# Minibinder designs against a Pedobacter DUF3887 domain-containing protein

Target sequence: MKRIIVVGLLSFISLTSFGQDKKVDELLNRWRDCFNKQDYKSAYELYTLGYKQKVSEGVVTKQMKEVYNMMGKLKSIKFVSYKDYVYKYTFYSKANHIEGDVSIVVSKDYQLGYLSFDSIGGTDDPPPIAN

Starting binder sequence: MMEPRRLRYRFDIDDVTYDILVTVLPEGLRVNVEINRTGPNGKMYVDVEPSPRKALRKLRIFLESAGVSEEEVEEVLREVREAIEEVEEYLRSQ

Predicted structure:
């Protein structure tokens, strides 16, 4: 007697959205950890050589400091989509109701080709409930 | 009825353009900060509503990090503070 244990196999399968890549998630988590420590030099080292040859550490550091001023530390990352070789994610602030929408390009060796905050929005604290 | 107070600023620093709009809203004294940052590594749009107590602090830190002179930072903060105080006075009179 042969019985298919399909339910058991589905329980062990990691569920990811279409186009989501776990190694890209891991790359962004490493970037986030550097960002949260304000270790912009280490964050810059996650970028491709080609990117670093065109964009200085100082330029990227200035932008990351501006984002850190608006968002503070980041707690979570949500995959949104993969389209035309661009990964889209949303980053959520740890202490605030602020979110940052980002677009990234990732090399075959899982280095950042770029990471751009397309928008940052929300509030520091929830507003009082209006009557 | 009081109209929102809108304060617009523009700074061009090291090939980065910052177009900043601060809006002080009388409905519950809300402060909105919108920033259009255009630079060599792309555009960034900011549209945040910090708590009123935090708005001046966040604006100071942002302007300083962008490289705005101390004199201009203090002028912007004075003007935003005055706008906040005007709305506070209006709300207190309601």
């Amino acid at each position: 007697m042969k019985r298919i244990i399909v339910v058991g196999l589905l329980s062990f399968i990691s569920l990811t959205s279409f186009g989501q890549d776990k190694k890209v998630d891991e790359l962004l988590n490493r970037w986030r950890d550097c960002f949260n420590k304000q270790d912009y030099k280490s964050a810059y080292e996650l970028y491709t050589l080609g990117y670093k040859q065109k964009v200085s550490e100082g330029v990227v550091t200035k932008q990351m400091k501006e984002v850190y001023n608006m968002m503070g530390k980041l707690k979570s990352i949500k995959f949104v989509s993969y389209k035309d070789y661009v990964y889209k994610y949303t980053f959520y602030s740890k202490a605030n109701h602020i979110e940052g929408d980002v677009s990234i390009v990732v090399s075959k060796d899982y280095q950042l080709g770029y990471l751009s905050f397309d928008s940052i929005g929300g509030t520091d604290d929830p507003p009082p409930i209006a009557n | 009825m009081m109209e929102p107070r809108r304060l617009r600023y523009r700074f061009d620093i090291d090939d980065v353009t910052y177009d900043i709009l601060v809006t002080v809203l009388p409905e519950g004294l809300r402060v909105n900060v919108e920033i259009n940052r255009t630079g060599p590594n792309g555009k960034m749009y900011v549209d945040v509503e910090p708590s009123p107590r935090k708005a001046l602090r966040k604006l100071r830190i942002f302007l300083e990090s962008a490289g705005v002179s101390e004199e201009e930072v203090e002028e912007v903060l004075r003007e935003v503070r005055e706008a906040i105080e005007e709305v506070e006075e209006y709300l207190r009179s309601q």

All structures and binding effects described here are computed predictions, and none has been measured.

## Design 1: p.Ile13Ala

Assessment of p.Ile13Ala against the target places it below the parent sequence, the best design so far, in predicted binding. Binder Ile13, on the first strand, only grazes target Lys62, yet with alanine there the complex has no reliable placement. So marginal a contact does not explain the loss. The starting binder remains the parent.

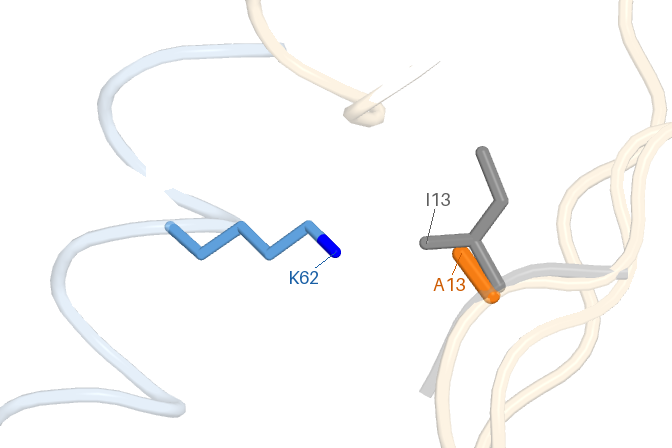
Close-up of p.Ile13Ala laid onto the parent's pose near target Lys62, with the old side chain gray, the new one orange and target residues blue. The close-ups each come from a single predicted structure, whose polar contacts are dashed; the text follows the consensus of the predictions, so the two can differ.

## Design 2: p.Tyr45Ala

In our calculations, p.Tyr45Ala is predicted to strengthen binding greatly. Binder Tyr45, on the fourth strand, pairs through its backbone with target Ile120. Alanine keeps that hydrogen bonding and extends it to target Asp118. Binder Pro40 also gains contact with target Val59, binder Met44 with target Val67, and binder Lys58 with target Asn69. Removing the ring probably lets the two strands settle together. This design becomes the parent sequence.

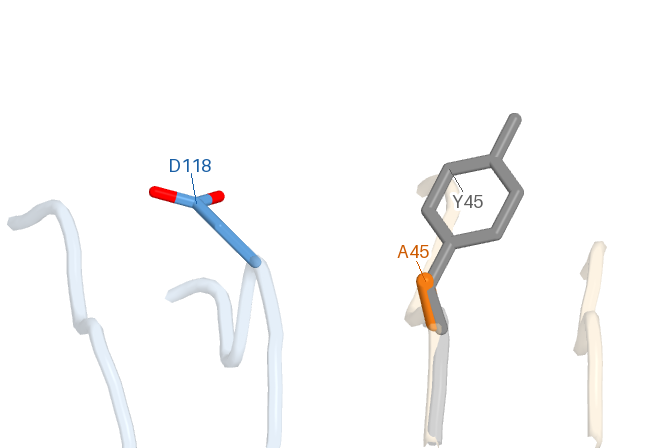
Close-up of p.Tyr45Ala with target Asp118.

## Design 3: p.Met44Ile

The p.Met44Ile mutation reduces predicted affinity for the target. On the binder's fourth strand, Met44 lies against target Val67 and Phe117, whereas isoleucine meets Ile120 instead. Binder Ser65 gains a hydrogen bond to target Asn69, but losses include the salt bridge from binder Asp14 to target Lys62. A shorter, branched side chain seems unable to match methionine's reach between the target's helix and strand. The parent keeps Met44.

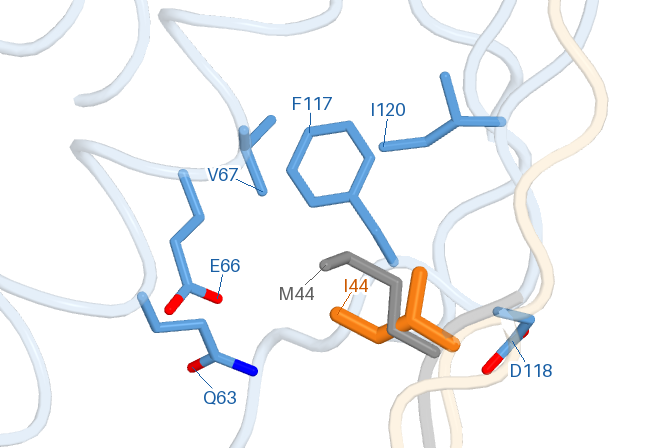
Close-up of p.Met44Ile with target Val67, Phe117 and Ile120 among the residues drawn.

## Design 4: p.Met44Asn

In terms of binding the target, p.Met44Asn is expected to make the binder far inferior to the parent sequence. Methionine's packing with target Val67 and Phe117 gives way to a complex that cannot be modelled with confidence. Asparagine is both short and polar, so together with the isoleucine result this suggests a need for length and hydrophobicity. The mutation is dropped.

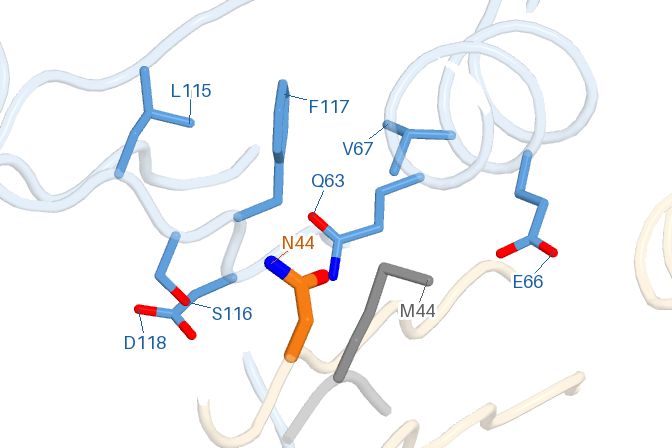
Close-up of p.Met44Asn with target Val67, Phe117 and nearby residues.

## Design 5: p.Ala66His

Set against the parent sequence, p.Ala66His is predicted to underperform by a wide margin. Binder Ala66, in the first helix, hydrogen-bonds through its backbone to target Lys62. With histidine, no dependable binding arrangement emerges. Histidine could offer the same backbone atoms, so the trouble may be fitting a polar ring beside this part of the target. Ala66 stays.

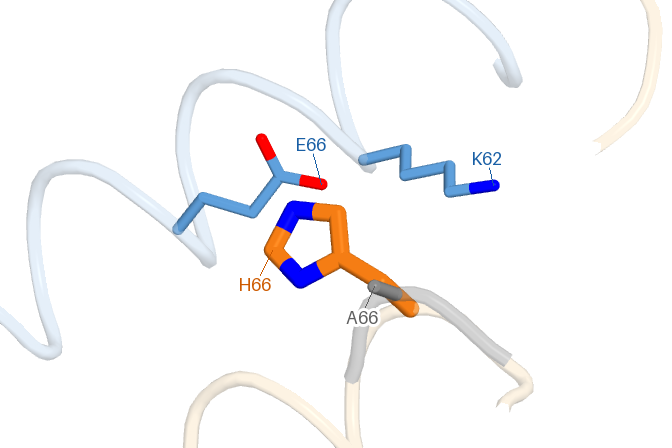
Close-up of p.Ala66His laid onto the parent's pose, with target Lys62 and Glu66.

## Design 6: p.Lys54Ile

Comparing p.Lys54Ile with the parent sequence puts the two about level in predicted binding. Lys54, in the binder's first helix, rests against target Asp124 and forms a salt bridge with Asp125. Isoleucine makes no persistent contact, and binder Lys58 also loses contacts with target Asn69 and Asp124. The salt bridge appears dispensable, perhaps because water competes for charges along this loop. The parent is unchanged.

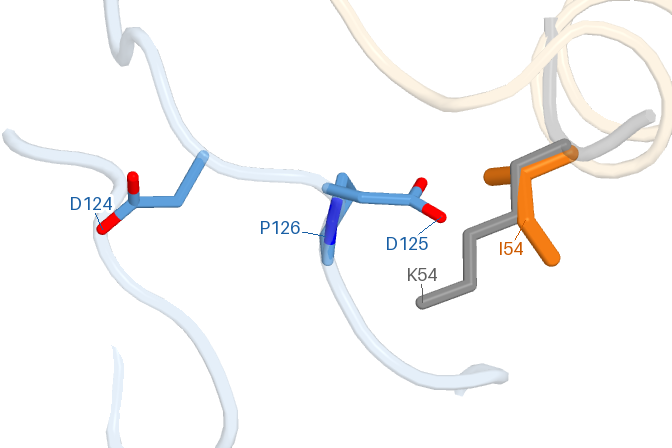
Close-up of p.Lys54Ile with target Asp124, Asp125 and Pro126.

## Design 7: p.Lys54Glu

In our calculations, p.Lys54Glu is predicted to weaken binding severely. Where the binder's lysine meets target Asp124 and Asp125, glutamate leaves the placement of the binder uncertain. Since neutral isoleucine is tolerated, the likely cause is repulsion from the target's two aspartates. Removing a favorable charge can cost much less than reversing it. Lys54 is retained.

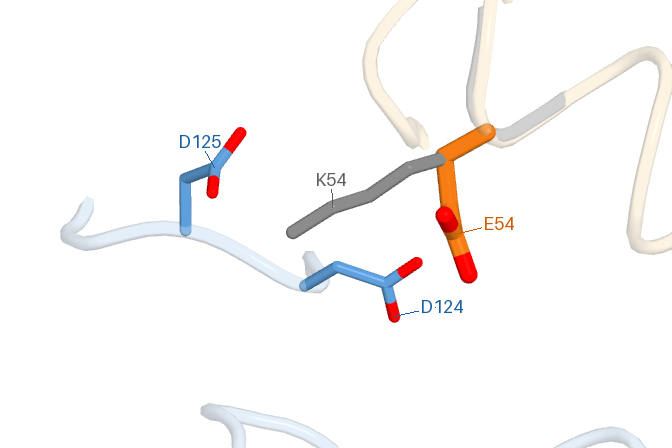
Close-up of p.Lys54Glu laid onto the parent's pose, with target Asp124 and Asp125.

## Design 8: p.Ala45Trp

The p.Ala45Trp mutation sharply reduces predicted affinity. Binder Ala45 pairs backbone to backbone with target Asp118 and Ile120, while tryptophan yields no trustworthy model of the complex. With alanine ahead of both tyrosine and tryptophan, a bulky side chain here probably obstructs the close approach that strand pairing needs. The parent keeps alanine.

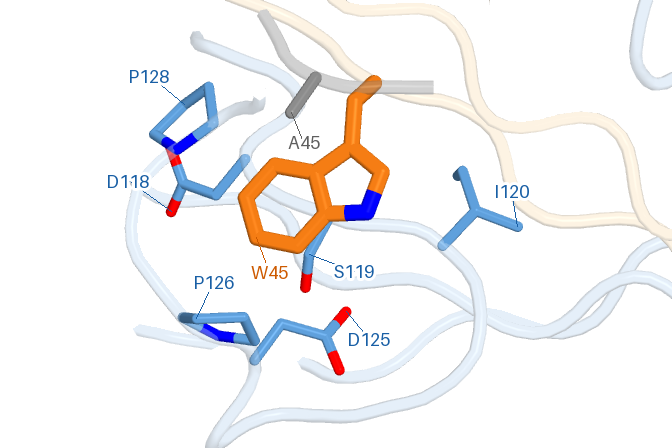
Close-up of p.Ala45Trp with target Asp118, Ser119, Ile120 and nearby residues.

## Design 9: p.Ala66Glu

For binding the target, p.Ala66Glu is expected to leave the binder much inferior to the parent sequence. Alanine's backbone hydrogen bond to target Lys62 is replaced by no well-defined arrangement. Although glutamate could in principle pair with that lysine, the target's own Glu66 is nearby and may repel it. Both this result and the histidine one suggest that polar side chains fit poorly here. The mutation is discarded.

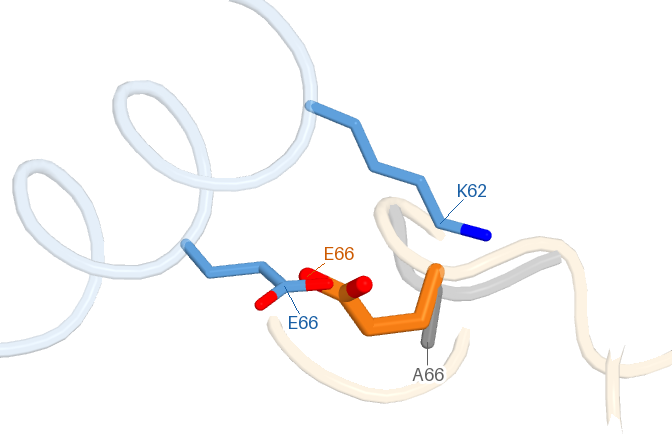
Close-up of p.Ala66Glu laid onto the parent's pose, with target Lys62 and Glu66.

## Design 10: p.Pro50Tyr

Set against the parent sequence, p.Pro50Tyr is predicted to outperform it. Both residues, at the end of the binder's fourth strand, contact target Asp124. The differences lie nearby: binder Arg30 gains a hydrogen bond to target Thr123 and a salt bridge with Asp125, and the backbone of binder Glu49 bonds to Thr123. Binder Lys58 gives up contacts with target Asn69, Met70 and Asp124. Releasing proline's backbone constraint may help the binder accommodate the target's loop. This design is the new parent.

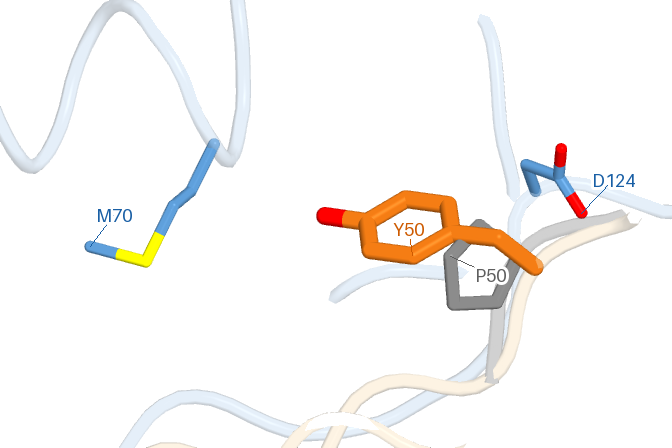
Close-up of p.Pro50Tyr with target Met70 and Asp124.

## Design 11: p.Asp47Val/p.Val48Ser/p.Tyr50His

Assessment of p.Asp47Val/p.Val48Ser/p.Tyr50His places its predicted binding far below that of the parent sequence. All three mutations fall on the binder's fourth strand. In the parent, Asp47 pairs with the backbone of target Ile120 and Gly122, Val48 sits against target Ile98, Ile120 and Gly121, and Tyr50 meets target Asp124. The variant cannot be positioned reliably. Serine in a hydrophobic site is a plausible cause, but the effects cannot be separated. None is kept.

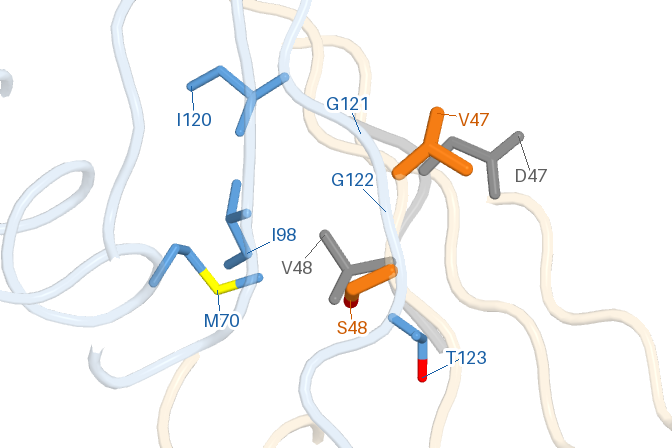
Close-up of p.Asp47Val/p.Val48Ser with target Ile98, Ile120, Gly121, Gly122 and nearby residues.

## Design 12: p.Ile13Val/p.Asp47Arg/p.Val48Ala

In our calculations, p.Ile13Val/p.Asp47Arg/p.Val48Ala is predicted to weaken binding greatly. The mutations alter the binder residue that brushes target Lys62, one that pairs with target Ile120 and Gly122, and one that covers target Ile98. No convincing complex results. Alanine at binder position 48 may leave the hydrophobic site underfilled, though either accompanying mutation could be responsible. The parent sequence stands.

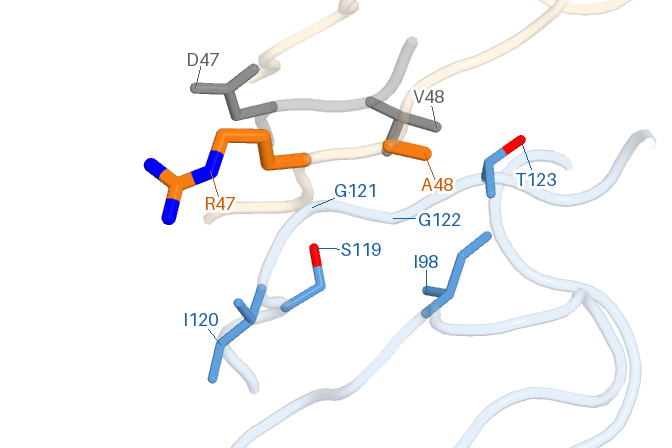
Close-up of p.Asp47Arg/p.Val48Ala with target Ile98 and Ser119 through Thr123.

## Design 13: p.Val48Leu

The p.Val48Leu mutation enhances predicted affinity. Leucine keeps the binder's contacts with target Ile98, Ile120 and Gly121 and also reaches Met70 and Gly122. Its extra length probably fills the space between the target's helix and strand more completely. Along the target's loop, binder Arg30 trades its Asp125 salt bridge for a bond to that residue's backbone and packing with Pro127. Binder Ser51 bonds to target Asp125, while binder Tyr50 and Lys54 stop packing against Asp124. Leu48 is carried forward.

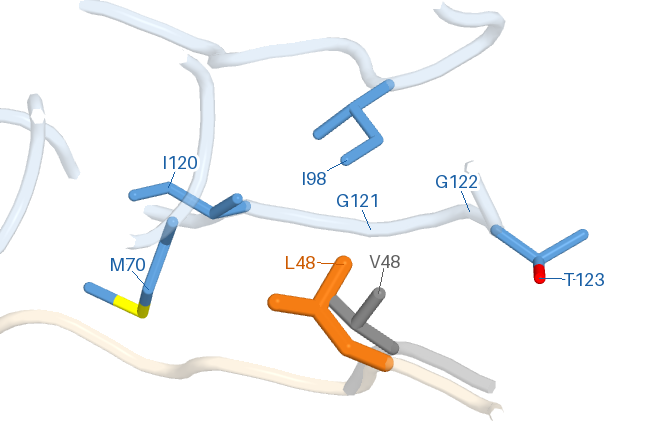
Close-up of p.Val48Leu with target Met70, Ile98 and Ile120 through Thr123.

## Design 14: p.Asn41Tyr

In terms of binding the target, p.Asn41Tyr is expected to make the binder far inferior to the parent sequence. Asn41, in a binder loop, hydrogen-bonds to target Gln63, whereas tyrosine lies against target Tyr51, Lys54 and Val55. Strand pairing shifts too: binder Lys43 and Ala45 bond to the backbone of target Phe117, and Ala45 loses Asp118. Binder Val46 leaves target Met70, although binder Phe62 gains it. In this sequence, the ring's new site seems to come at the cost of a distorted pairing. Asn41 stays.

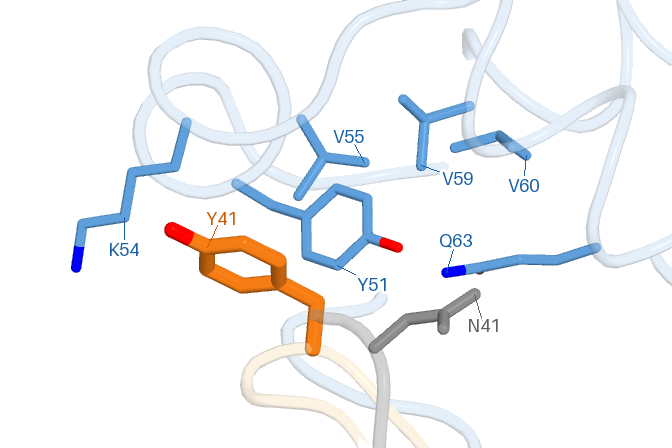
Close-up of p.Asn41Tyr with target Tyr51, Lys54, Val55, Gln63 and nearby residues.

## Design 15: p.Asn41Phe

Set against the parent sequence, p.Asn41Phe is predicted to underperform substantially. Phenylalanine exchanges the hydrogen bond to target Gln63 for packing with target Tyr51 and Val55. Binder Lys43 and Ala45 again pair with target Phe117, while binder Ala45, Val46 and Asp47 lose target Asp118, Met70 and Gly122, respectively. The resemblance to tyrosine suggests that the ring's placement, more than a hydroxyl group, disturbs the interface. The mutation is set aside.

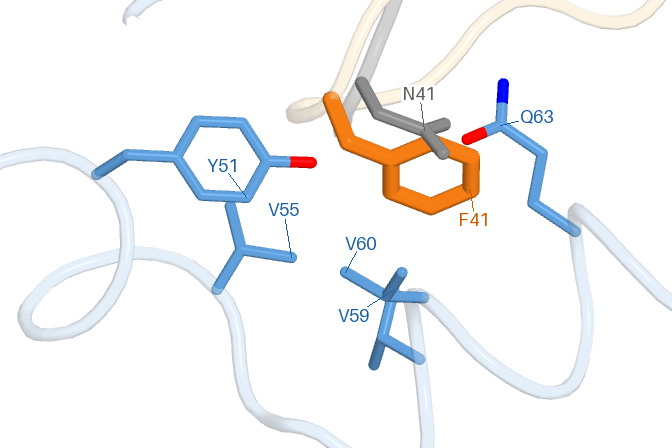
Close-up of p.Asn41Phe with target Tyr51, Val55, Gln63 and nearby residues.

## Design 16: p.Asn41Tyr/p.Lys43Pro/p.Ala66Met

Assessment of p.Asn41Tyr/p.Lys43Pro/p.Ala66Met places it above the parent sequence in predicted binding. Binder Tyr41 now lies against target Val59 and Gln63, in place of asparagine's hydrogen bond. Pro43, like the lysine before it, only skims target Phe117 and Asp118, and Met66 preserves the backbone bond to target Lys62. Binder Met44 moves from target Val67 to Met70, and binder Phe62 gains target Asn69 and Met70. Packing is lost between binder Arg37 and target Glu66, and between binder Leu48 and target Ile120.

Because Tyr41 alone fares poorly, one or both companion mutations must change the outcome. Proline stiffens loops and has no backbone amide hydrogen, so it may prevent the shifted pairing with target Phe117, but no design isolates it. The tolerance of Met66 suggests that size alone does not explain the histidine and glutamate results. All three mutations enter the parent sequence.

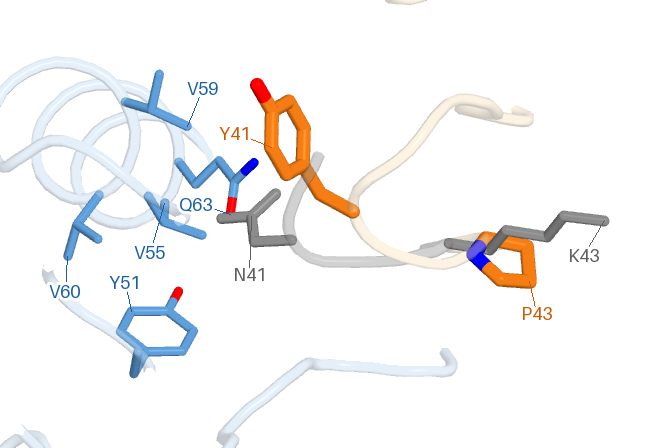
Close-up of p.Asn41Tyr/p.Lys43Pro with target Val59, Gln63 and nearby residues.

## Design 17: p.Leu48Val

In our calculations, p.Leu48Val is predicted to weaken binding markedly. Valine keeps target Ile98 and Gly121 and regains Ile120, but no longer reaches Met70 or Gly122. Binder Tyr18, Met44 and Phe62 also lose packing with target Glu66, Met70 and Asn69, respectively. New contacts from binder Glu49 and Tyr50 to the target's Thr123–Asp124 stretch apparently cannot compensate. This reversal supports the inference that leucine's reach matters, and Leu48 stays.

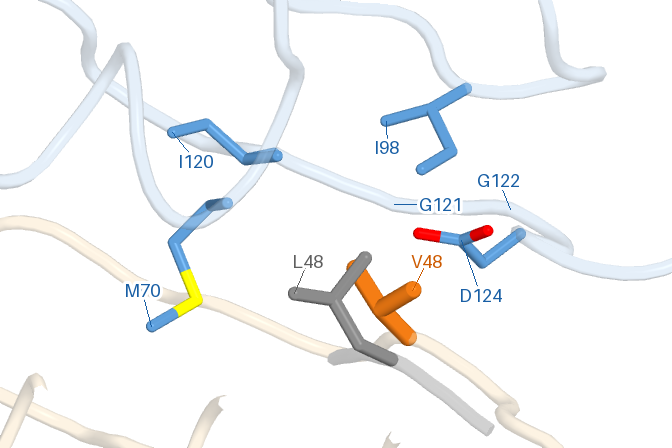
Close-up of p.Leu48Val with target Met70, Ile98, Ile120, Gly121, Gly122 and Asp124.

## Design 18: p.Ile13Glu/p.Arg37Leu/p.Val46Glu

The p.Ile13Glu/p.Arg37Leu/p.Val46Glu combination greatly reduces predicted affinity. In the parent, binder Ile13 lightly contacts target Lys62, Arg37 on the third strand forms a salt bridge with target Glu66, and Val46 on the fourth nestles against target Met70 and Ile120. The variant has no credible placement. Losing the salt bridge and putting a charge into a hydrophobic site could each be costly, but their shares are unknown. None is adopted.

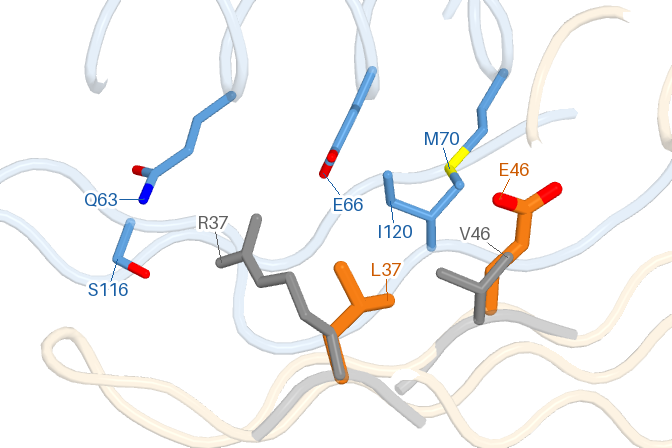
Close-up of p.Arg37Leu/p.Val46Glu laid onto the parent's pose, with target Glu66, Met70, Ile120 and nearby residues.

## The resulting binder

Design 16 is the best overall, with a confidently modelled interface and far better predicted binding than the start. It carries p.Asn41Tyr/p.Lys43Pro/p.Tyr45Ala/p.Val48Leu/p.Pro50Tyr/p.Ala66Met.

Final binder sequence: MMEPRRLRYRFDIDDVTYDILVTVLPEGLRVNVEINRTGPYGPMAVDLEYSPRKALRKLRIFLESMGVSEEEVEEVLREVREAIEEVEEYLRSQ

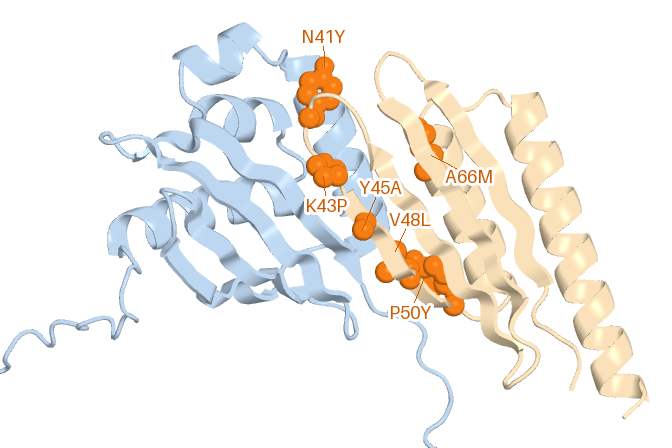
The whole final complex, with the target pale blue, the binder pale orange and side chains that differ from the start as orange spheres.

## What this target wants from a binder

The predictions favor a binder strand whose positions 45, 47 and 49 pair with the target's backbone from Asp118 to Gly122, with a small side chain at 45. The alternating positions supply hydrophobic packing: long, flexible Met44 against target Met70 and Phe117, Val46 against Met70 and Ile120, and Leu48 reaching Met70 and Ile98.

Along the target's helix, the favored model has binder Tyr18 and Arg37 as polar partners for Glu66, binder Ile61 against Asn69, and binder Phe62 against Asn69 and Met70, though none is tested alone. Binder position 66 bonds to target Lys62 through its backbone and accepts alanine or, in the combination tried, methionine. Tyr41 is favored only in the company of Pro43 and Met66. By the target's acidic loop, binder Arg30 and Ser51 provide hydrogen bonds, position 50 prefers tyrosine to proline, and position 54 takes lysine or neutral isoleucine.

In the binder, the predictions argue against bulky rings at 45, shorter or polar residues at 44, anything smaller than leucine at 48, glutamate at 54, histidine or glutamate at 66, alanine at 13, and an aromatic residue introduced alone at 41.